# Mutating an antibody Fv against MerP

The target is the MerP protein from Bacteroidota: MVFICTALFFLPANVYGQKKKNEDTIKIKTSAICGMCKTRIEKAMAFEKGVKDVSLDDKTKVLTLVYKPSKTNPETLRNAVTKIGYDADDKPADPVAYDKLPPCCKKGNEAH

The starting Fv, with its heavy chain (HC) and light chain (LC) each numbered sequentially, is: VH: EVQLVESGGGLIQPGGSLRLSCVVSGFTVNNYFMSWIRQAPGKGLEWVSVIFLSGTIYYADSVKGRFTISRDSSQNTLYLQMNSLRAEDTAVYYCARGLGELDAWGQGTLVTVSS VL: DIQMTQSPSPLSASVGDRVTITCQASQDIDDRLNWYQQKPGKAPKLLIHDADYLQAGVPSRFSGSGSGTDFTFTISSLQPEDIATYYCQQTGTEQQTFGGGTKVEIK

Computed backbone of the complex, before any changes:
């Protein structure tokens, strides 16, 4: 009985992406295909209004954003991804932004 | 409870190298953006570098190619490797928690680059 | 790089005075501006983030306002412990930049 309490103490909050007060999390499937895409997306989204944390998973191409709901919302965040030139869930990339991507970041050059 | 303690500063000749350390407590270094900020004596603040939770890294243009930010979660420590040091790198170097909202700071370590 | 022009510098005021510090950005940074206080020999302390949001534990006499290119930091009633240099910081670009600082002194 007593020893069970010490095991519960070992669930470190830092293993989960714990939400901070007045923060929310969204996951967005992107059309990222290379390491340059990861850097581009993370760089742009880190400076998006209301974004507190950004991480793109190299394998799944899923972008995780921690954000302040008082400053932004999921649709605004998806739109921001499309304006960088990447698909955001079902929302297609802005074609002008897509055309400005380096060749290694365009569909049909997927050699990774 | 949150504490950041820089070390590794000192006097070095131009072209030399130093590695700064920032031991953090009260949080895990890998769970936050971590930044280096510097302040030349009697001058204002200058952003140097940031490392993201994901490991994505940015540098100020003035230090690109010479400085390397890194971290070691097992020692809960942030590092700044400074190579090819110049006189204009003379400053107090602060580690700070955050990307732009720098909500916790160390007390700084002085780096002096002089012949 | 975005230039941040901070004024006045320096500033002398009496205890109880309303103190106003301004920051101008060379381009639109929306509300991506922070304010820091630095006392002599100490590290900076974040007071205000995103132009007008007070950090927890910061006294309510401190406030910020503005968006776009023009930002204001106000101390509604200057206290002796508010003697410090105050810095603005833009965070709207990867090359973050600070204002030159405003040293606030009691006259």
């Amino acid at each position: 009985m007593v020893f069970i309490c010490t095991a519960l103490f070992f669930l470190p909050a830092n293993v989960y992406g714990q939400k901070k007060k007045n923060e929310d999390t969204i996951k967005i499937k992107t059309s990222a295909i290379c390491g340059m895409c990861k850097t581009r997306i993370e760089k742009a989204m880190a400076f998006e209004k209301g974004v507190k944390d950004v991480s793109l998973d190299d394998k799944t191409k899923v972008l995780t954003l921690v954000y302040k709901p008082s400053k932004t919302n999921p649709e605004t965040l998806r739109n921001a991804v499309t304006k960088i030139g990447y698909d955001a869930d079902d929302k297609p990339a802005d074609p002008v932004a897509y055309d400005k991507l380096p060749p290694c970041c365009k569909k049909g050059n997927e050699a990774h | 409870e949150v504490q950041l303690v820089e070390s590794g500063g000192g006097l070095i000749q131009p072209g030399g190298s130093l590695r700064l350390s920032c031991v953090v407590s009260g949080f895990t270094v890998n769970n936050y953006f971590m930044s280096w900020i510097r302040q030349a004596p009697g001058k204002g603040l200058e952003w140097v570098s940031v490392i993201f939770l994901s490991g994505t890294i940015y540098y100020a243009d003035s230090v690109k190619g010479r400085f390397t930010i890194s971290r070691d979660s097992s020692q809960n420590t942030l590092y700044l490797q400074m190579n090819s040091l110049r006189a204009e790198d003379t400053a107090v170097y602060y580690c700070a928690r955050g990307l732009g909202e720098l909500d916790a700071w160390g007390q700084g370590t002085l780096v002096t680059v002089s012949s | 790089d975005i230039q941040m022009t901070q004024s006045p510098s320096p500033l002398s005021a009496s205890v109880g005075d309303r103190v106003t510090i301004t920051c101008q950005a060379s381009q639109d940074i929306d509300d991506r501006l922070n304010w820091y206080q630095q006392k002599p020999g100490k590290a900076p302390k974040l007071l205000i983030h995103d132009a007008d949001y007070l950090q927890a534990g910061v006294p309510s006499r401190f406030s910020g306002s503005g968006s776009g290119t023009d930002f204001t930091f106000t101390i509604s009633s200057l206290q002796p412990e508010d003697i410090a240099t105050y810095y603005c910081q833009q965070t709207g670009t990867e090359q973050q930049t600070f204002g030159g600082g405003t040293k606030v002194e009691i006259k």

All structures and effects on binding described here are computed predictions, not laboratory measurements.

## HC Ser54Gly

HC Ser54, in CDR-H2, hydrogen-bonds to target Glu42 and rests against Ser55. What happens when glycine replaces it?

The result is a predicted gain, and this mutant becomes the working design. Gly54 hydrogen-bonds through its backbone to target Lys38. Shedding the side chain may let the loop settle closer to the target's helix.

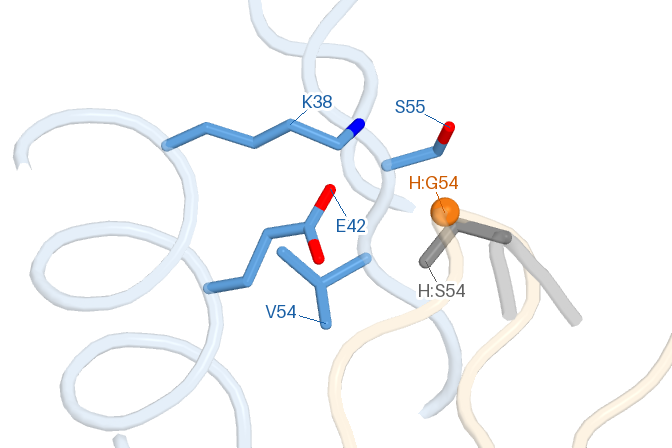
HC Ser54Gly, with the old side chain in gray, the new residue in orange, and target Lys38, Glu42, Val54 and Ser55 in blue. These views use one predicted model apiece and draw its polar contacts as dashes; only those that persist from model to model count as bonds in the text.

## HC Tyr32His

HC Tyr32, in CDR-H1, has no lasting contact with the target. Does a smaller ring make a difference?

It is predicted to be harmless but no improvement, so tyrosine stays. His32 makes no steady contact either. Elsewhere, HC Leu99 gains packing on target Phe47 while HC Tyr58 and LC Arg32 lose it, among other changes that apparently balance out.

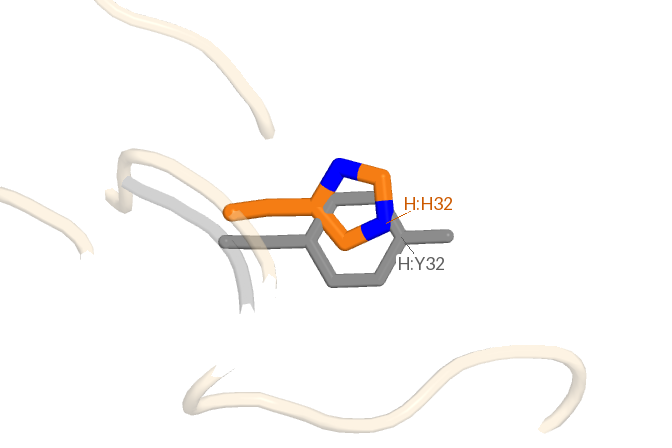
HC Tyr32His, with no target residue near enough to show.

## LC Asp50Trp

LC Asp50, in CDR-L2, forms salt bridges with target Lys52 and Lys68. How does tryptophan fare in its place?

It brings a large predicted loss and is dropped. The model cannot place this mutant on the target with confidence. Removing the negative charge beside the lysines is a likely cause, and the bulky ring may add crowding.

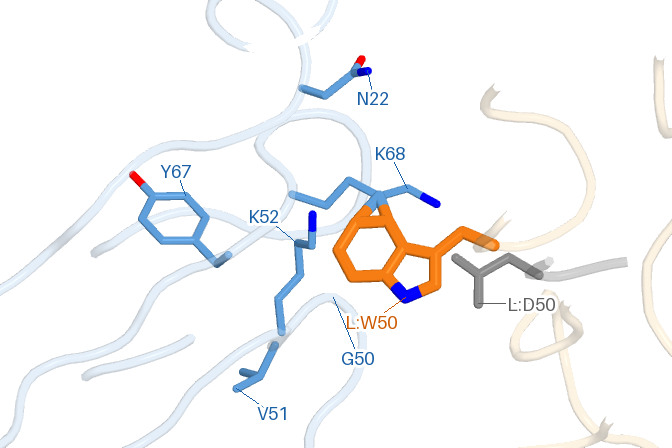
LC Asp50Trp beside target Asn22, Gly50, Val51, Lys52, Tyr67 and Lys68.

## LC Glu94Leu

LC Glu94, in CDR-L3, lies against target Phe47. What does a hydrophobic leucine do next to that ring?

The mutation is predicted to be harmful, and glutamate remains. Leu94 packs against target Lys43 and Phe47, but the binding pose moves. Despite some new packing elsewhere, HC Thr56 loses target Lys43, HC Tyr58 loses Phe47, and LC Asp50 loses its bridge to Lys52. An acid probably suits the neighborhood of Lys43 better.

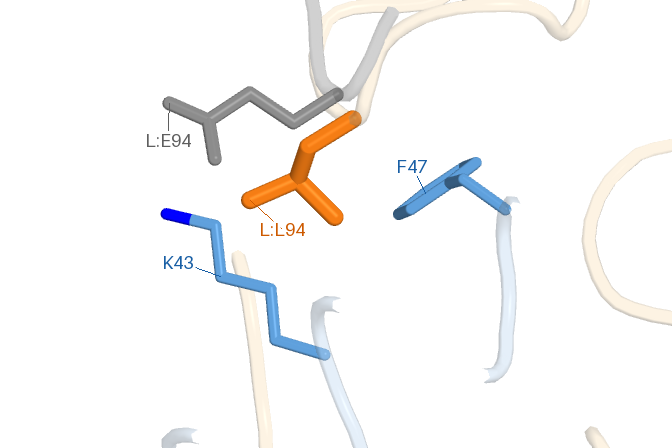
LC Glu94Leu with target Lys43 and Phe47.

## HC Tyr58His

HC Tyr58, in CDR-H2, packs against Lys43 and Phe47 on the target's helix. What follows from a switch to histidine?

There is no clear predicted gain or loss, and the working design stands. His58 keeps the contact with target Lys43 but not with Phe47, which suggests that the tyrosine ring is not essential.

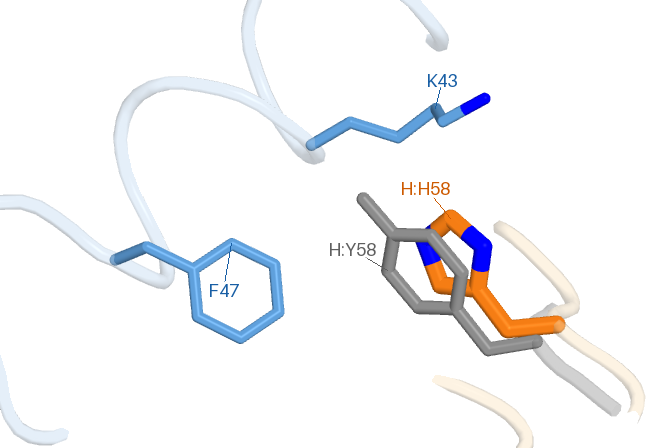
HC Tyr58His with target Lys43 and Phe47.

## HC Glu101Asp

HC Glu101, in CDR-H3, makes a salt bridge with target Lys52. Does the length of this acid matter?

Shortening it is predicted to be neutral, so glutamate is kept. Asp101 forms the same bridge, presumably because the flexible lysine can reach either acid.

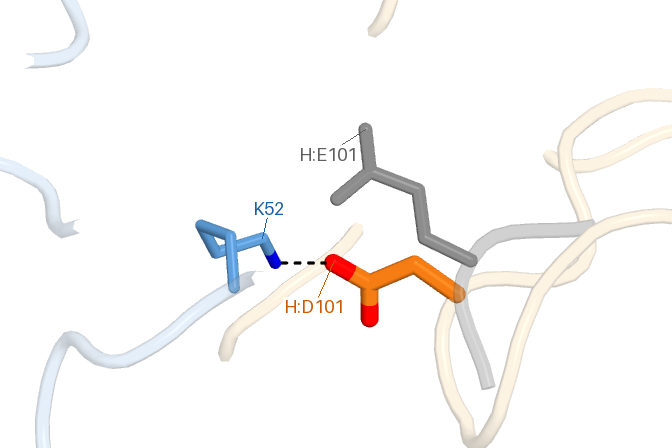
HC Glu101Asp facing target Lys52.

## LC Asp50Ser

LC Asp50 pairs with target Lys52 and Lys68. What if a small, polar serine takes over?

Serine is predicted to be very harmful and is not adopted. No reliable binding pose emerges. Since serine is small, bulk cannot explain this loss, which points to the missing charge.

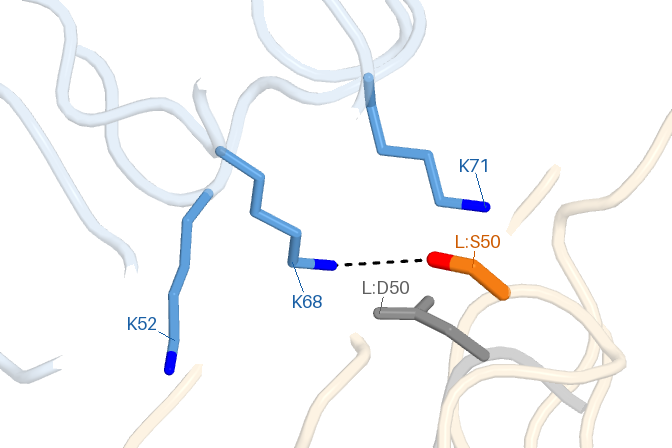
LC Asp50Ser near target Lys52, Lys68 and Lys71.

## LC Asp50Gly

What does glycine do at LC Asp50, the salt-bridge partner of target Lys52 and Lys68?

It gives a predicted loss, though a milder one than tryptophan or serine, and aspartate stays. The pose is again uncertain, so contacts cannot explain that difference. All of these replacements lack the carboxylate, the likely common cause.

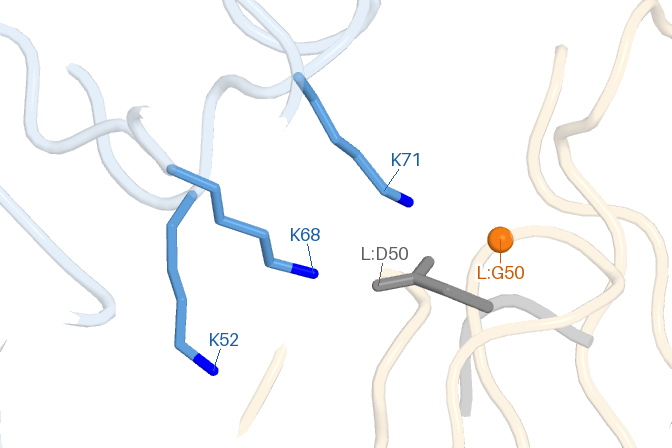
LC Asp50Gly near target Lys52, Lys68 and Lys71.

## HC Leu99Val

HC Leu99, in CDR-H3, only grazes target Ala46 and Phe47. What is the effect of a shorter hydrophobic side chain?

A large predicted loss follows, and leucine is retained. The mutant has no dependable placement on the target. Such light contacts do not explain so large an effect, though valine's branching next to the backbone could alter the shape of the loop.

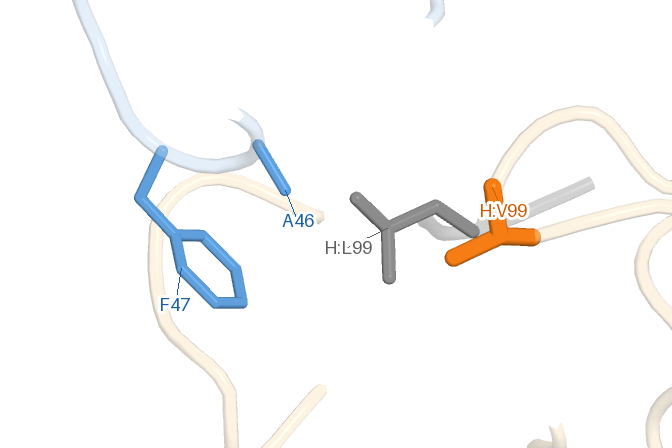
HC Leu99Val with target Ala46 and Phe47.

## LC Thr93Phe

LC Thr93, in CDR-L3, brushes target Phe47. How does an aromatic ring behave here?

Phenylalanine is predicted to be harmless without helping, and it is not carried forward. Its contact with target Phe47 is just as faint, so the rings seem poorly placed for stacking.

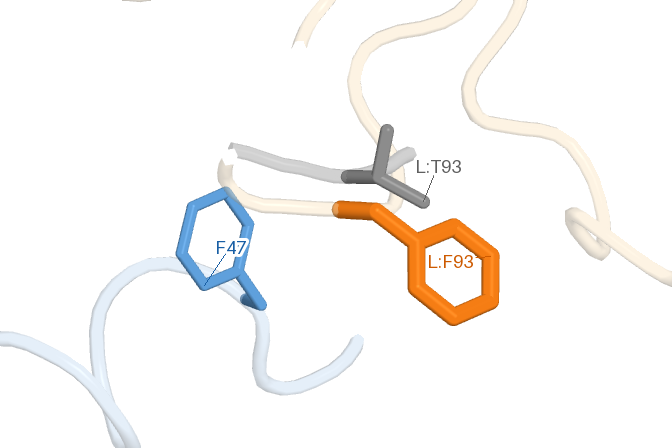
LC Thr93Phe near target Phe47.

## LC Gly92Ala

LC Gly92, also in CDR-L3, makes only marginal contact with target Phe47. What does adding a methyl group do?

Predicted binding is about the same, and the working design keeps glycine. Ala92 remains at the fringe of target Phe47. The loop appears to have room for a side chain, although a methyl adds little.

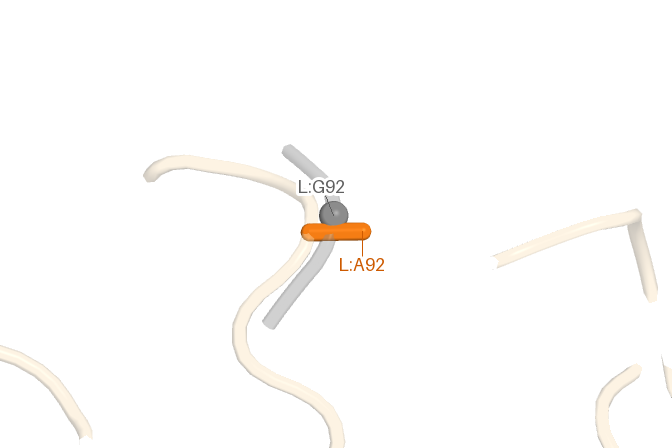
LC Gly92Ala, with no target residue within drawing range.

## LC Asp30Gly

LC Asp30, in CDR-L1, forms a salt bridge with target Lys49. What comes of removing its side chain?

The change is predicted to be harmful and is set aside. Gly30 has no stable contact with the target. LC His49 gains a hydrogen bond to target Lys68, and LC Tyr53 reaches Ser70 and Lys71, but these do not compensate. The cost may come from losing a side chain against Lys49 or from a floppier loop.

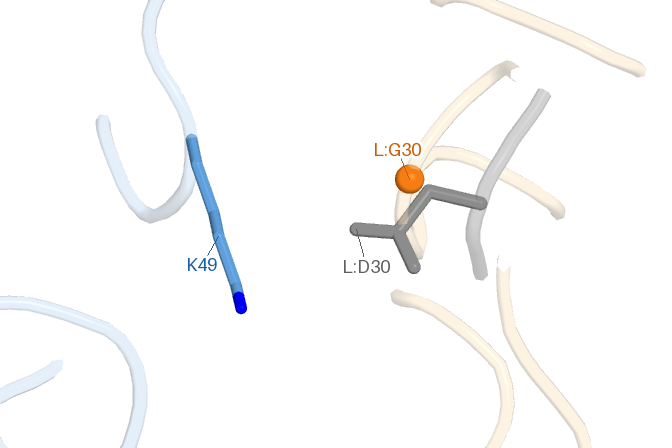
LC Asp30Gly near target Lys49.

## HC Gly54Glu

HC Gly54 hydrogen-bonds through its backbone to target Lys38. How does glutamate do beside that lysine?

The predicted loss is large, so glycine stays. The model finds no trustworthy pose. With glycine also outdoing serine, space here is probably tight, and target Glu42 may repel an added acid.

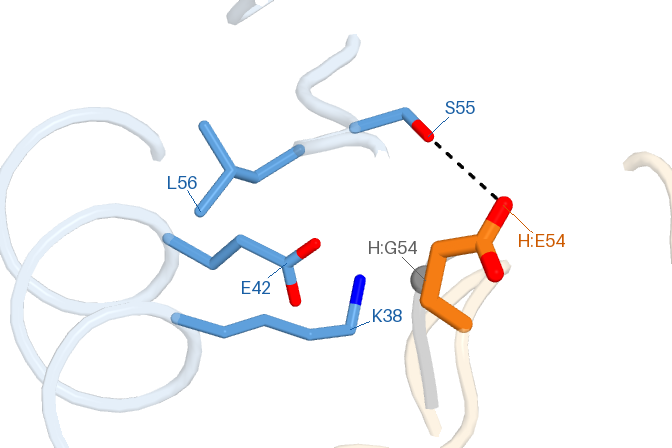
HC Gly54Glu among target Lys38, Glu42, Ser55 and Leu56.

## HC Tyr58Leu

HC Tyr58 lies against target Lys43 and Phe47. What happens when its ring gives way to leucine?

This is a large predicted gain, and the mutant becomes the working design. Leu58 packs against the same target residues, so the identity of its partners does not explain the improvement. A compact, nonpolar side chain may fit Phe47 and the hydrocarbon stem of Lys43 more snugly than tyrosine or histidine does.

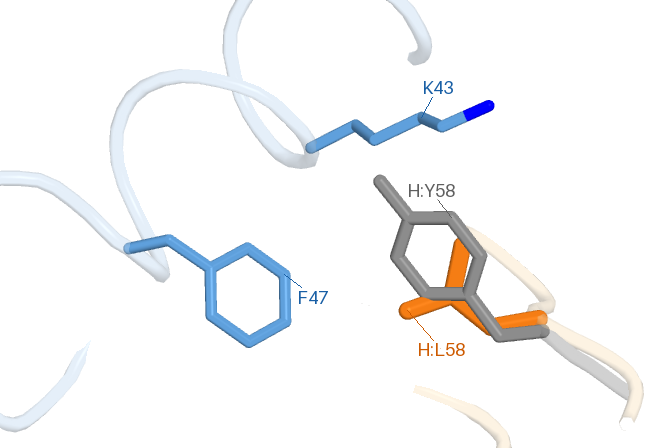
HC Tyr58Leu with target Lys43 and Phe47.

## HC Leu53Ile

HC Leu53, in CDR-H2, lightly touches Val54 on a strand of the target. Does its isomer behave differently?

The swap is predicted to be neutral, and leucine remains. Ile53 skims target Asp53 instead. With so little contact in either case, the branching seems to matter little.

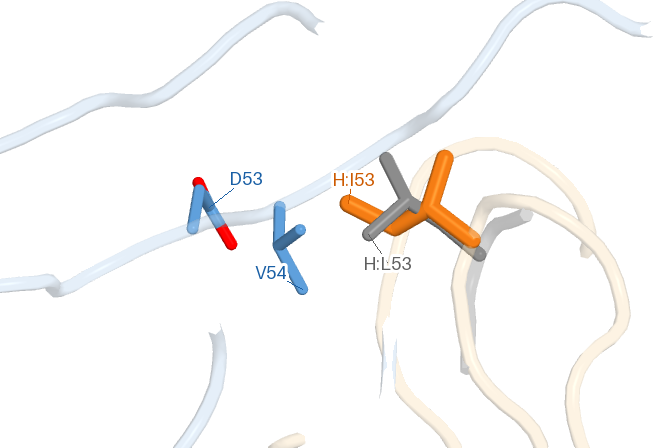
HC Leu53Ile with target Asp53 and Val54.

## LC Asp31Glu

LC Asp31, in CDR-L1, forms salt bridges with target Lys68 and Lys71. What does a longer acid do?

Lengthening it produces a predicted loss, so aspartate is kept. Glu31 bridges only to target Lys71, and the pose changes. LC Arg32 gains a hydrogen bond to the backbone of target Phe47, while LC Asp30 loses its bridge to Lys71. The shorter acid probably fits the spacing of these lysines better.

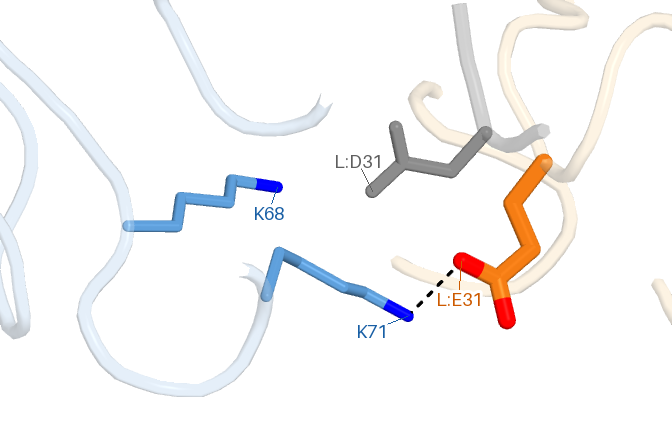
LC Asp31Glu with target Lys68 and Lys71.

## LC Asp30Asn

In the working design, LC Asp30 now pairs with target Lys71. How does its uncharged counterpart, asparagine, compare?

It is predicted to be harmless, but with no gain it is not adopted. Asn30 packs against target Lys49, and LC Tyr53 gains contact with Lys68. Having a side chain here may matter more than having a charge, although glycine was tried in an earlier working design.

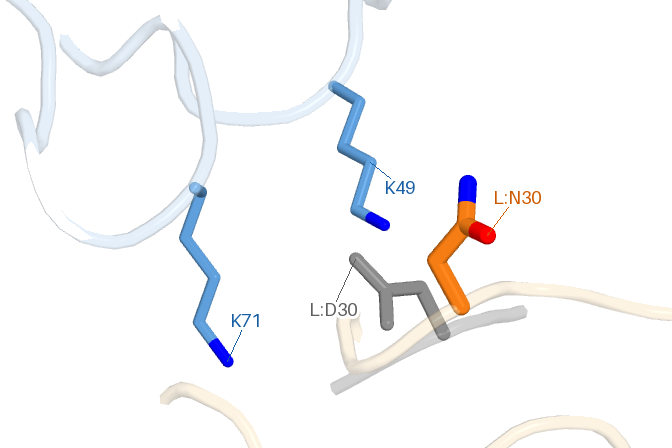
LC Asp30Asn with target Lys49 and Lys71.

## LC Gly92Val

LC Gly92 still sits at the edge of target Phe47. What does a branched valine do there?

Valine is predicted to be helpful and joins the working design. It hardly touches target Phe47, so its own contacts do not account for the gain. Elsewhere, HC Phe52 gains packing on target Lys43, and HC Leu53 on Asp53 and Val54. Salt bridges are lost from HC Glu101 to target Lys52, LC Asp30 to Lys71, and LC Asp31 to Lys68. Valine may brace CDR-L3 more than alanine does, though alanine was tried before HC Leu58 was in place.

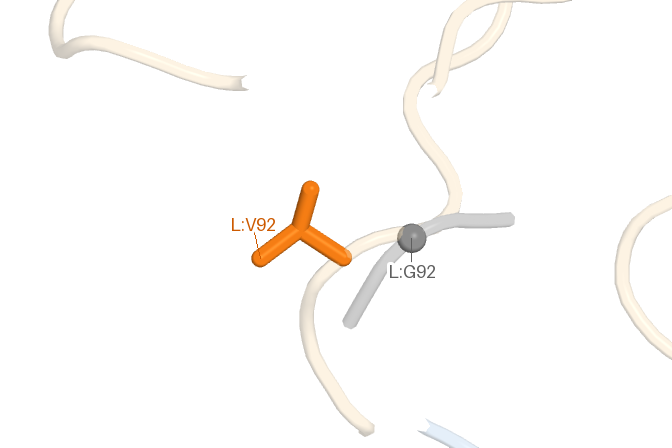
LC Gly92Val, with no target residue close enough to appear.

## HC Ser54Gly + HC Tyr58Leu + LC Gly92Val

This combination is the best design overall, with a large predicted gain over the start and a confidently modelled interface.

Its sequence is: VH: EVQLVESGGGLIQPGGSLRLSCVVSGFTVNNYFMSWIRQAPGKGLEWVSVIFLGGTILYADSVKGRFTISRDSSQNTLYLQMNSLRAEDTAVYYCARGLGELDAWGQGTLVTVSS VL: DIQMTQSPSPLSASVGDRVTITCQASQDIDDRLNWYQQKPGKAPKLLIHDADYLQAGVPSRFSGSGSGTDFTFTISSLQPEDIATYYCQQTVTEQQTFGGGTKVEIK

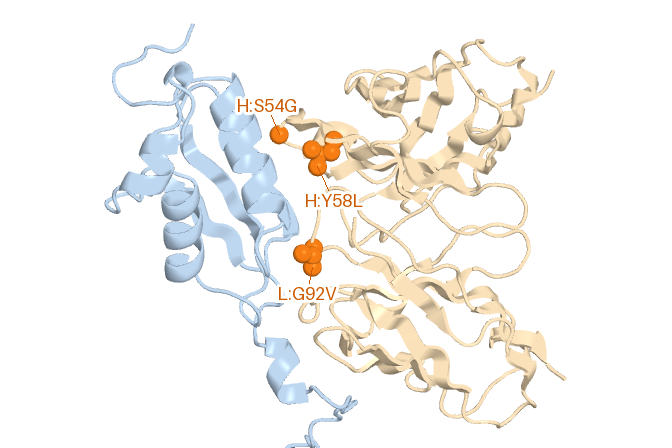
The final complex, with the target in pale blue, the Fv in pale orange, and side chains that differ from the start as orange spheres.

## What does MerP want from a binder?

The predictions favor hydrophobic packing on the target's helix and neighboring strand. HC Leu58 covers target Lys43 and Phe47, HC Leu99 adds to the packing on Phe47, and HC Phe33, Phe52 and Leu53 gather around target Val54. Glycine is preferred at HC 54, whose backbone bonds to target Lys38, while HC Thr56 bonds to Glu42. Valine at LC 92 appears to help indirectly.

They also favor acids facing the target's lysines. LC Asp50, paired with target Lys68, tolerates none of the replacements tried. LC Asp31 pairs with target Lys71 and does better than glutamate, and LC Glu94 bridges to Lys43 while lying against Phe47. HC 101 accepts either acid, and LC 30 accepts aspartate or asparagine.

The changes predicted to weaken binding, and so to avoid, are an uncharged residue at LC 50, leucine at LC 94, glutamate at HC 54 or LC 31, glycine at LC 30, and valine at HC 99.